A methionine on a loop of our target lies against the first and second helices of the starting binder, so let's take our bearings from it. The target is YtxJ, a bacillithiol system redox-active protein from Cytophagales, and the binder is a helical miniprotein of 77 residues. All the structures and binding effects you'll meet are computed, and none has been measured.

Here is the target: MNWNKLTDESQLAIIKEESAQQPVLIFKHSTTCSISAMAYSRLERNWNDAAGIKPYYLDLLQYRAISNKIAGEFGVEHESPQALLIHNGECVYDASHMAISFQALQQAV

And here is the starting binder: SPLTERQKRRLLRGVRRDVVLAEQETAELAAAGQPEPEAEVREFLAIAQRVKRIAEKGSPAGREAAFRYLYDQFILN

Modelled complex:
Amino acid sequence: MNWNKLTDESQLAIIKEESAQQPVLIFKHSTTCSISAMAYSRLERNWNDAAGIKPYYLDLLQYRAISNKIAGEFGVEHESPQALLIHNGECVYDASHMAISFQALQQAV
Amino acid sequence: SPLTERQKRRLLRGVRRDVVLAEQETAELAAAGQPEPEAEVREFLAIAQRVKRIAEKGSPAGREAAFRYLYDQFILN
Repeated sequence: MNWNKLTDESQLAIIKEESAQQPVLIFKHSTTCSISAMAYSRLERNWNDAAGIKPYYLDLLQYRAISNKIAGEFGVEHESPQALLIHNGECVYDASHMAISFQALQQAV
Repeated sequence: SPLTERQKRRLLRGVRRDVVLAEQETAELAAAGQPEPEAEVREFLAIAQRVKRIAEKGSPAGREAAFRYLYDQFILN
């Protein structure tokens, strides 16, 4: 699994554009949180590139401003960890904590 | 700043859902004859069950601490 790192606010516009071509995952990750580490590991273990989902990884502790901007732009209240599936510039599915799973993301495509 | 009742209801719904999901995964692994869940899932479940019980049935001070813990773990961090 090859994460694209989300480290700049300008990337959100790029993500919206890319989401017209394929679903894009934004995964908000807390590097100091065991719940988030568990969600990260479970996504990596079950990930299948054939699903056609492009994964972005956000370190929400380092990039809190980007995390807040995501909540505002996509209209999804912030949680940690959180997965947002973006398609045609809109969040079409979100999940948090134990609910984050690759199967659920694939079914929401 | 103090947590609102709406925030507390949201946090409680979240931890309840997570406990159910973790218990279901544990049961599915056992039924399949596989090892117990990963240590991080087991540790999460033990903590989440305790915090959930305190948030539901604890003293006023205990409940407030449990909701603050959930906010820190599920929202801030």

That methionine is the target's M98. Nearby, a target helix presents I35 and M38, followed by R42 and R45. Elsewhere on the site, a loop carries E77, H78, E79 and S80. Each round mutates the best design so far and is judged against it.

We begin with R10G, in the binder's first helix, where R10 packs against the target's E77 and E79 and forms salt bridges with both. Predicted binding is essentially unchanged. Glycine makes no lasting contact, and the binder's R17 loses its hydrogen bond to the backbone of target S96, while binder D18 gains one to target H97. Perhaps those salt bridges are worth little because water competes for the charges. We keep the starting design.

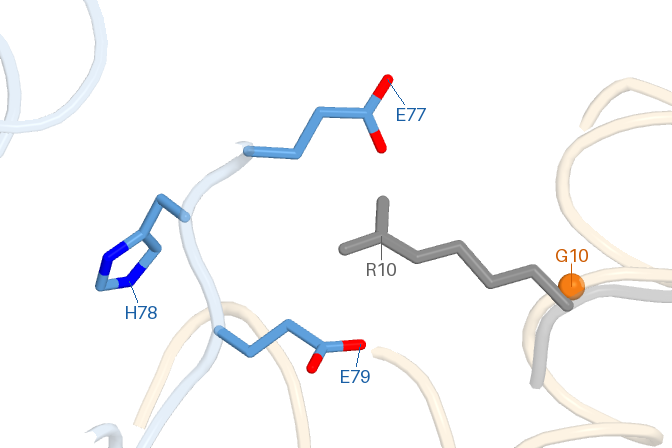
R10G beside the target's E77, H78 and E79, with the old side chain in gray, the new one in orange and target residues in blue. Throughout, dashed lines are the polar contacts of just the one model drawn; a bond that most other predictions lack is treated as absent in the text.

Further along that helix comes A22P, at an alanine that only grazes the target's M98. Predicted affinity falls sharply. The proline has no steady contact, and although binder R17 gains a salt bridge to target E79, R10 loses its own. Proline lacks the backbone hydrogen a helix needs, so it probably distorts this one.

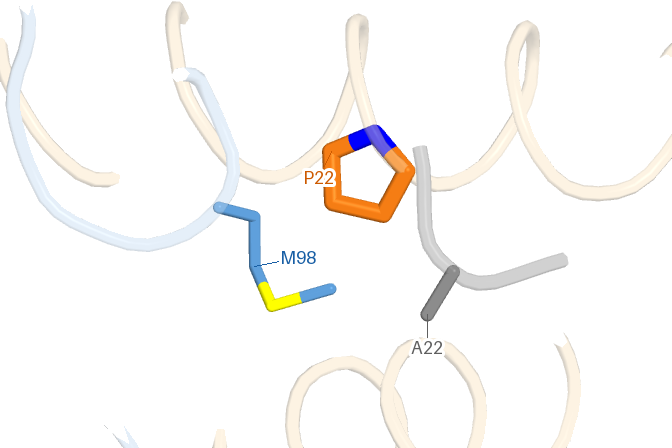
A22P with the target's M98.

Now we pair L21W with N77R. The binder's L21 rests on target M98 and A99, and its terminal N77 makes a backbone hydrogen bond to target S80. The pair is disfavored by the calculation. Tryptophan keeps the leucine's partners, and arginine adds a backbone bond to target S30. However, binder R17 loses its bonds to target S96 and H97, and binder E40 comes off target M38. The bulkier ring may displace its neighbors, but we can't separate the two mutations.

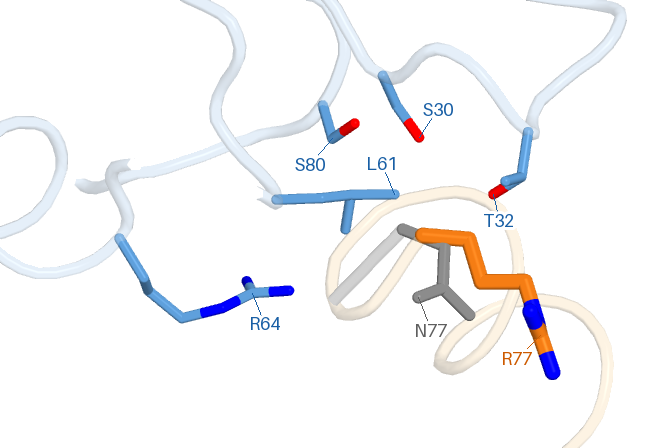
N77R with the target's S30, T32, L61, R64 and S80.

We move to the second helix for F44K. This phenylalanine lies against the target's I35, M38 and M98. The result is a large predicted loss, and the calculation can't settle on a reliable placement for the binder. Presumably a charged amine is a poor substitute for a ring among these greasy side chains.

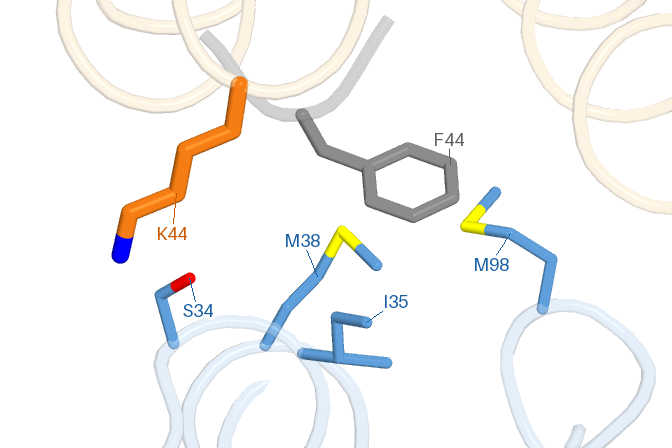
F44K, laid onto the earlier design's pose, with the target's S34, I35, M38 and M98.

Next is L76P, at the end of the third helix, where the leucine's backbone hydrogen-bonds to target R64. Predicted binding stays about level. Proline settles against target S80, binder F74 and I75 lose backbone bonds to the target's histidines, and binder E25 gains a salt bridge to target R45. The changes may cancel, and so near the chain's end there is little helix to disrupt. The starting design stays.

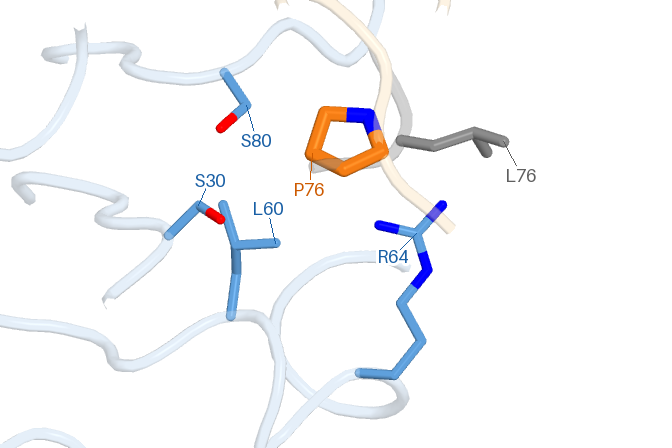
L76P with the target's S30, L60, R64 and S80.

What about F44A, which removes the ring from against target I35, M38 and M98 without adding a charge? It is expected to reduce affinity greatly. Alanine only brushes M38. So being nonpolar seems insufficient here, and the side chain apparently has to fill the space too.

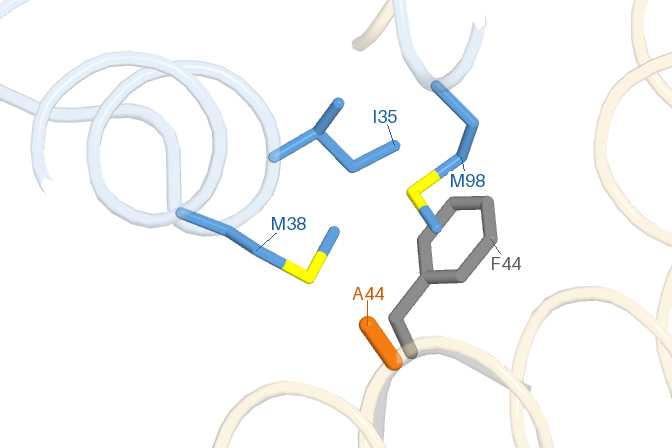
F44A with the target's I35, M38 and M98.

The following round combines F44D, at that same ring, with I75F. The binder's I75 packs against target E79 and bonds through its backbone to target H78. Predicted binding is much reduced, and no trustworthy arrangement of the complex emerges. A short, charged aspartate on the hydrophobic patch is the likely culprit, given lysine and alanine, but we learn nothing separate about I75F.

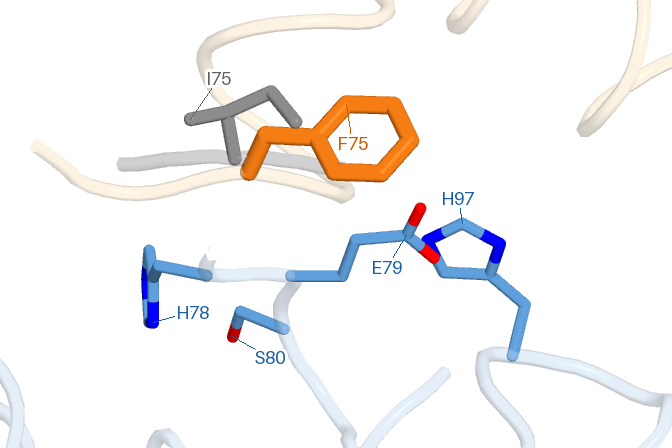
I75F with the target's H78, E79, S80 and H97.

Now take K8Q with E38Q. K8, in the first helix, has no regular partner on the target, and E38, in the second, just skims target R45. Predicted affinity rises. Q8 still makes no steady contact, while Q38 packs against R45. That packing could help, although removing a negative charge near an arginine is hardly an obvious gain, and K8Q might act indirectly. Both mutations go forward in the best design so far.

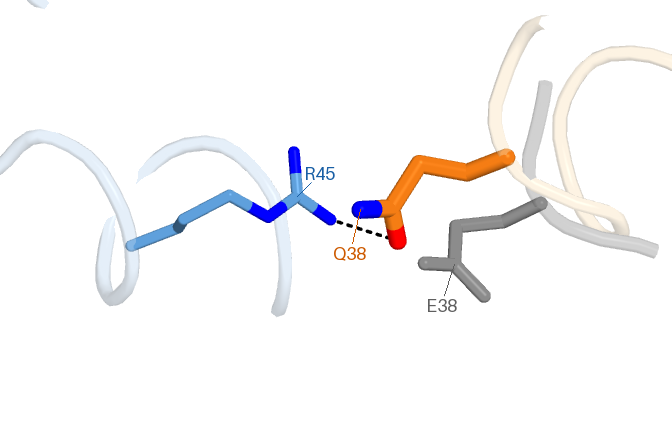
E38Q with the target's R45.

On that background we try E40Y. The binder's E40 lies against target M38 and, in this design, forms a salt bridge with target R45. The calculation strongly disfavors the mutation. Tyrosine still touches M38 and hydrogen-bonds to R45, and binder E25 picks up a salt bridge to R45. The contacts don't readily explain so large a drop, though the ring may be too bulky here.

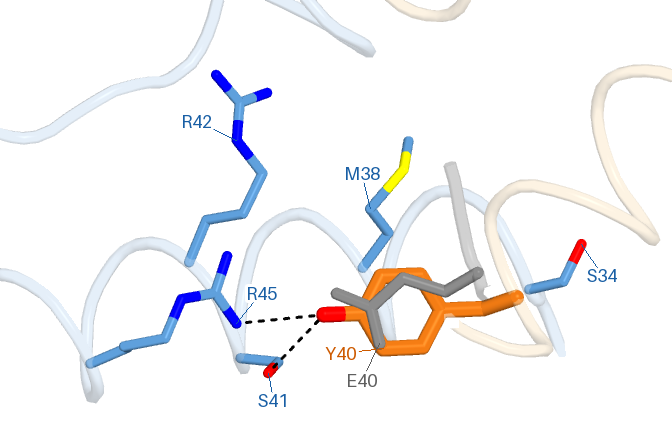
E40Y with the target's S34, M38, S41, R42 and R45.

Then come A22S and L76E, changing the alanine at the edge of target M98 and the leucine whose backbone meets target R64. Together they bring a steep predicted loss. The binder shifts on the target. E76 bonds through its backbone to target R64 and H78, and binder N77 gains contacts, but S22 has no steady partner and binder D18 loses its hold on M98. Gains at the tail may come at the first helix's expense, and either mutation could be responsible.

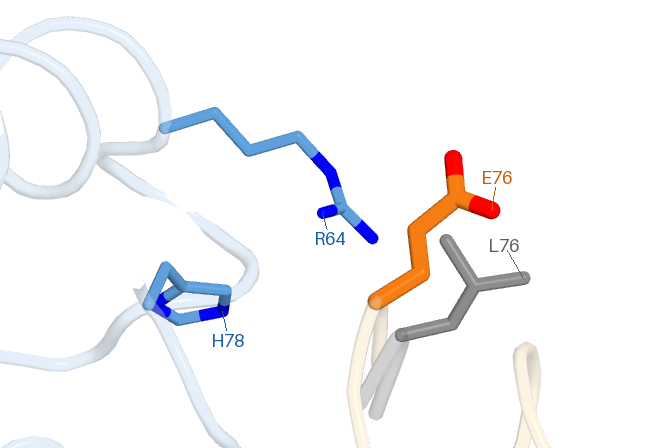
L76E with the target's R64 and H78.

With F44L, we put a branched hydrophobic side chain where the ring meets target I35, M38 and M98. Predicted binding is reduced. Leucine reaches I35 but neither methionine, and the binder's R6 and R10 lose contacts around target E77. Leucine fares less badly than alanine did, which suggests that covering more of this patch matters.

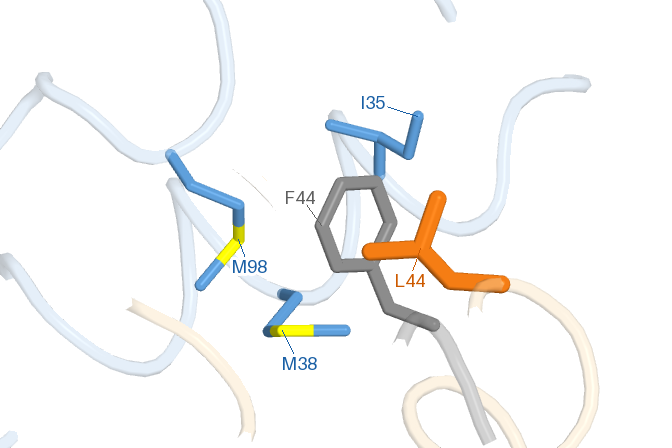
F44L with the target's I35, M38 and M98.

At the binder's tip, N77D replaces the asparagine whose backbone bonds to target S80. This mutation is expected to reduce affinity. Yet aspartate forms a salt bridge with target R64, packs against S30 and L61, and makes new hydrogen bonds. It gives up the S80 bond, and binder L76 loses its bond to R64. Those backbone bonds may be worth more than their replacements, so a busier interface needn't be a better one.

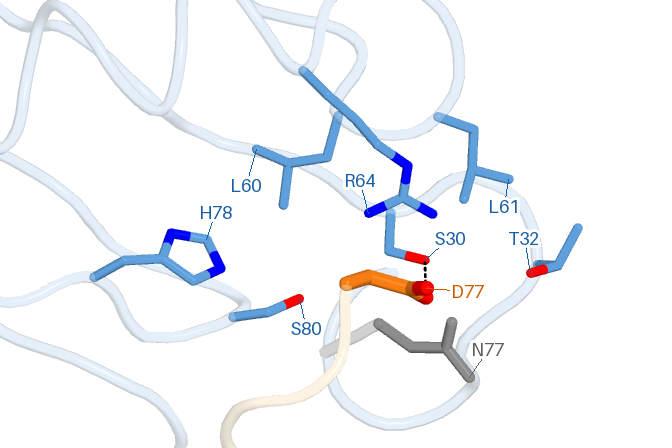
N77D with the target's S30, T32, L60, L61, R64, H78 and S80.

One position back, L76R changes the leucine that offers its backbone to target R64. Here predicted binding is improved. Arginine keeps that bond and adds no contact of its own. Farther away, binder A22 packs against target M98, binder P37 meets target R45, and binder E25 takes over from E40 as R45's salt-bridge partner. The binder may be seated a little differently, though the contacts don't tell us why. R76 joins the best design so far.

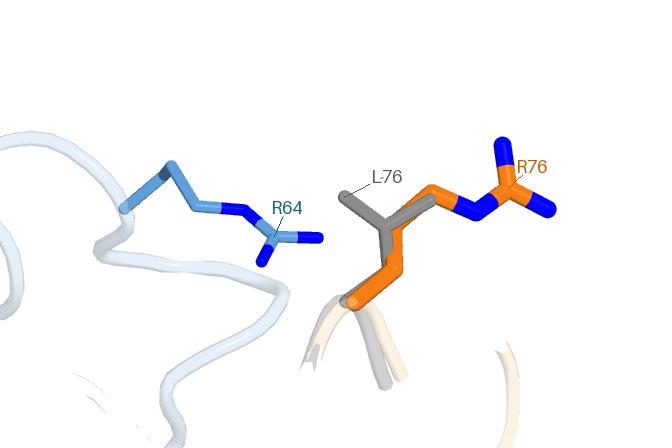
L76R with the target's R64.

Q24R alters a first-helix glutamine with no persistent target contact. Predicted affinity falls. The arginine makes no steady contact either, so the interface offers no explanation. The added charge might disturb the binder itself.

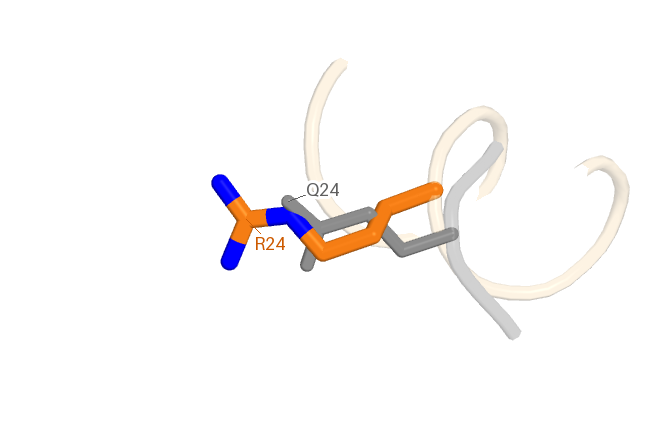
Q24R, with no target residue near enough to be drawn.

Toward the end of that helix is L29F, at a leucine that scarcely reaches target R45. We get a large predicted loss. Phenylalanine reaches R45 no better, binder E25 loses its salt bridge to it, and binder A22 slips off target M98. Binder R76 also comes close to the like-charged target R64. I would guess that the ring upsets the packing of the binder's helices.

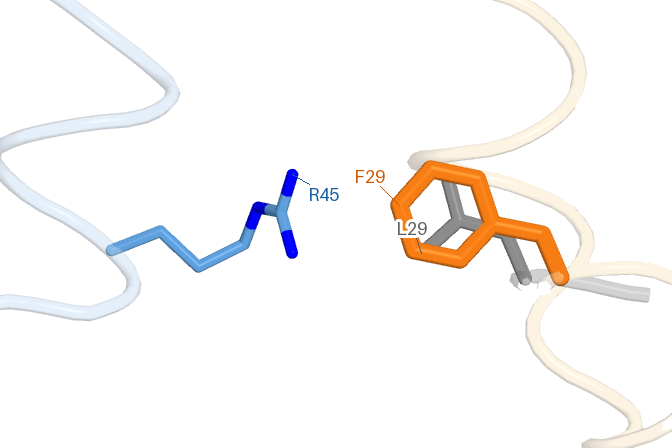
L29F with the target's R45.

Now F44Y adds a hydroxyl to the ring lying on target I35, M38 and M98. It is favored by the calculation. Tyrosine keeps all those partners, although binder A22 no longer packs against M98. Set beside the other substitutions here, this suggests that the patch suits a broad aromatic face. The hydroxyl shows no hydrogen bond to the target, so the advantage over phenylalanine remains unexplained. We carry Y44 forward.

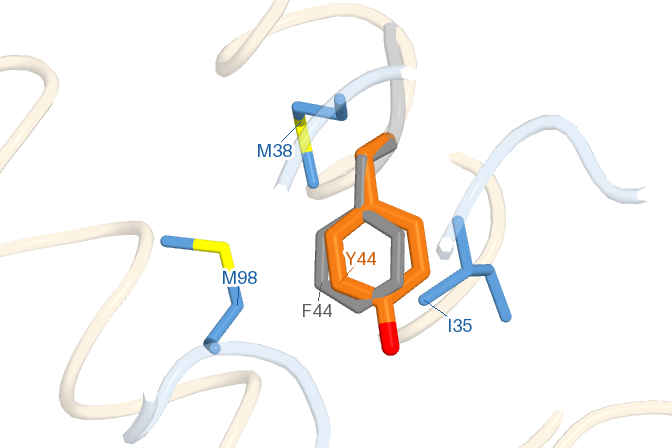
F44Y with the target's I35, M38 and M98.

That gives us the best design overall, with K8Q, E38Q, F44Y and L76R. Its predicted binding is greatly improved over the start, and its interface is modelled with confidence.

Here is its sequence: SPLTERQQRRLLRGVRRDVVLAEQETAELAAAGQPEPQAEVREYLAIAQRVKRIAEKGSPAGREAAFRYLYDQFIRN

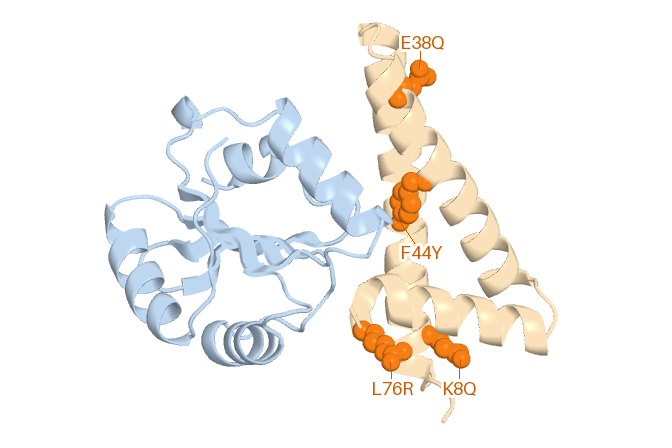
The whole final complex, with the target in pale blue, the binder in pale orange and the side chains that differ from the start as orange spheres.

So what does this target want? The predictions favor, above all, an aromatic side chain at binder position 44, preferably tyrosine, covering target I35, M38 and M98. Around it, the modelled interface uses the binder's L21 and F74 for hydrophobic packing, R17 and D18 for hydrogen bonds along target S96 to M98, and E25 for salt bridges to target R42 and R45. The binder's tail attaches largely by backbone bonds to target R64, H78 and S80, with arginine favored at 76 and asparagine at 77. Glutamines at 8 and 38 are favored as a pair, while R10 appears dispensable despite its salt bridges.

The calculations argue against small, charged or aliphatic replacements at 44, proline at 22, arginine at 24 and aspartate at 77. And although they reward a ring on the hydrophobic patch, they disfavor the rings tried at 29 and 40, where they prefer the original leucine and glutamate.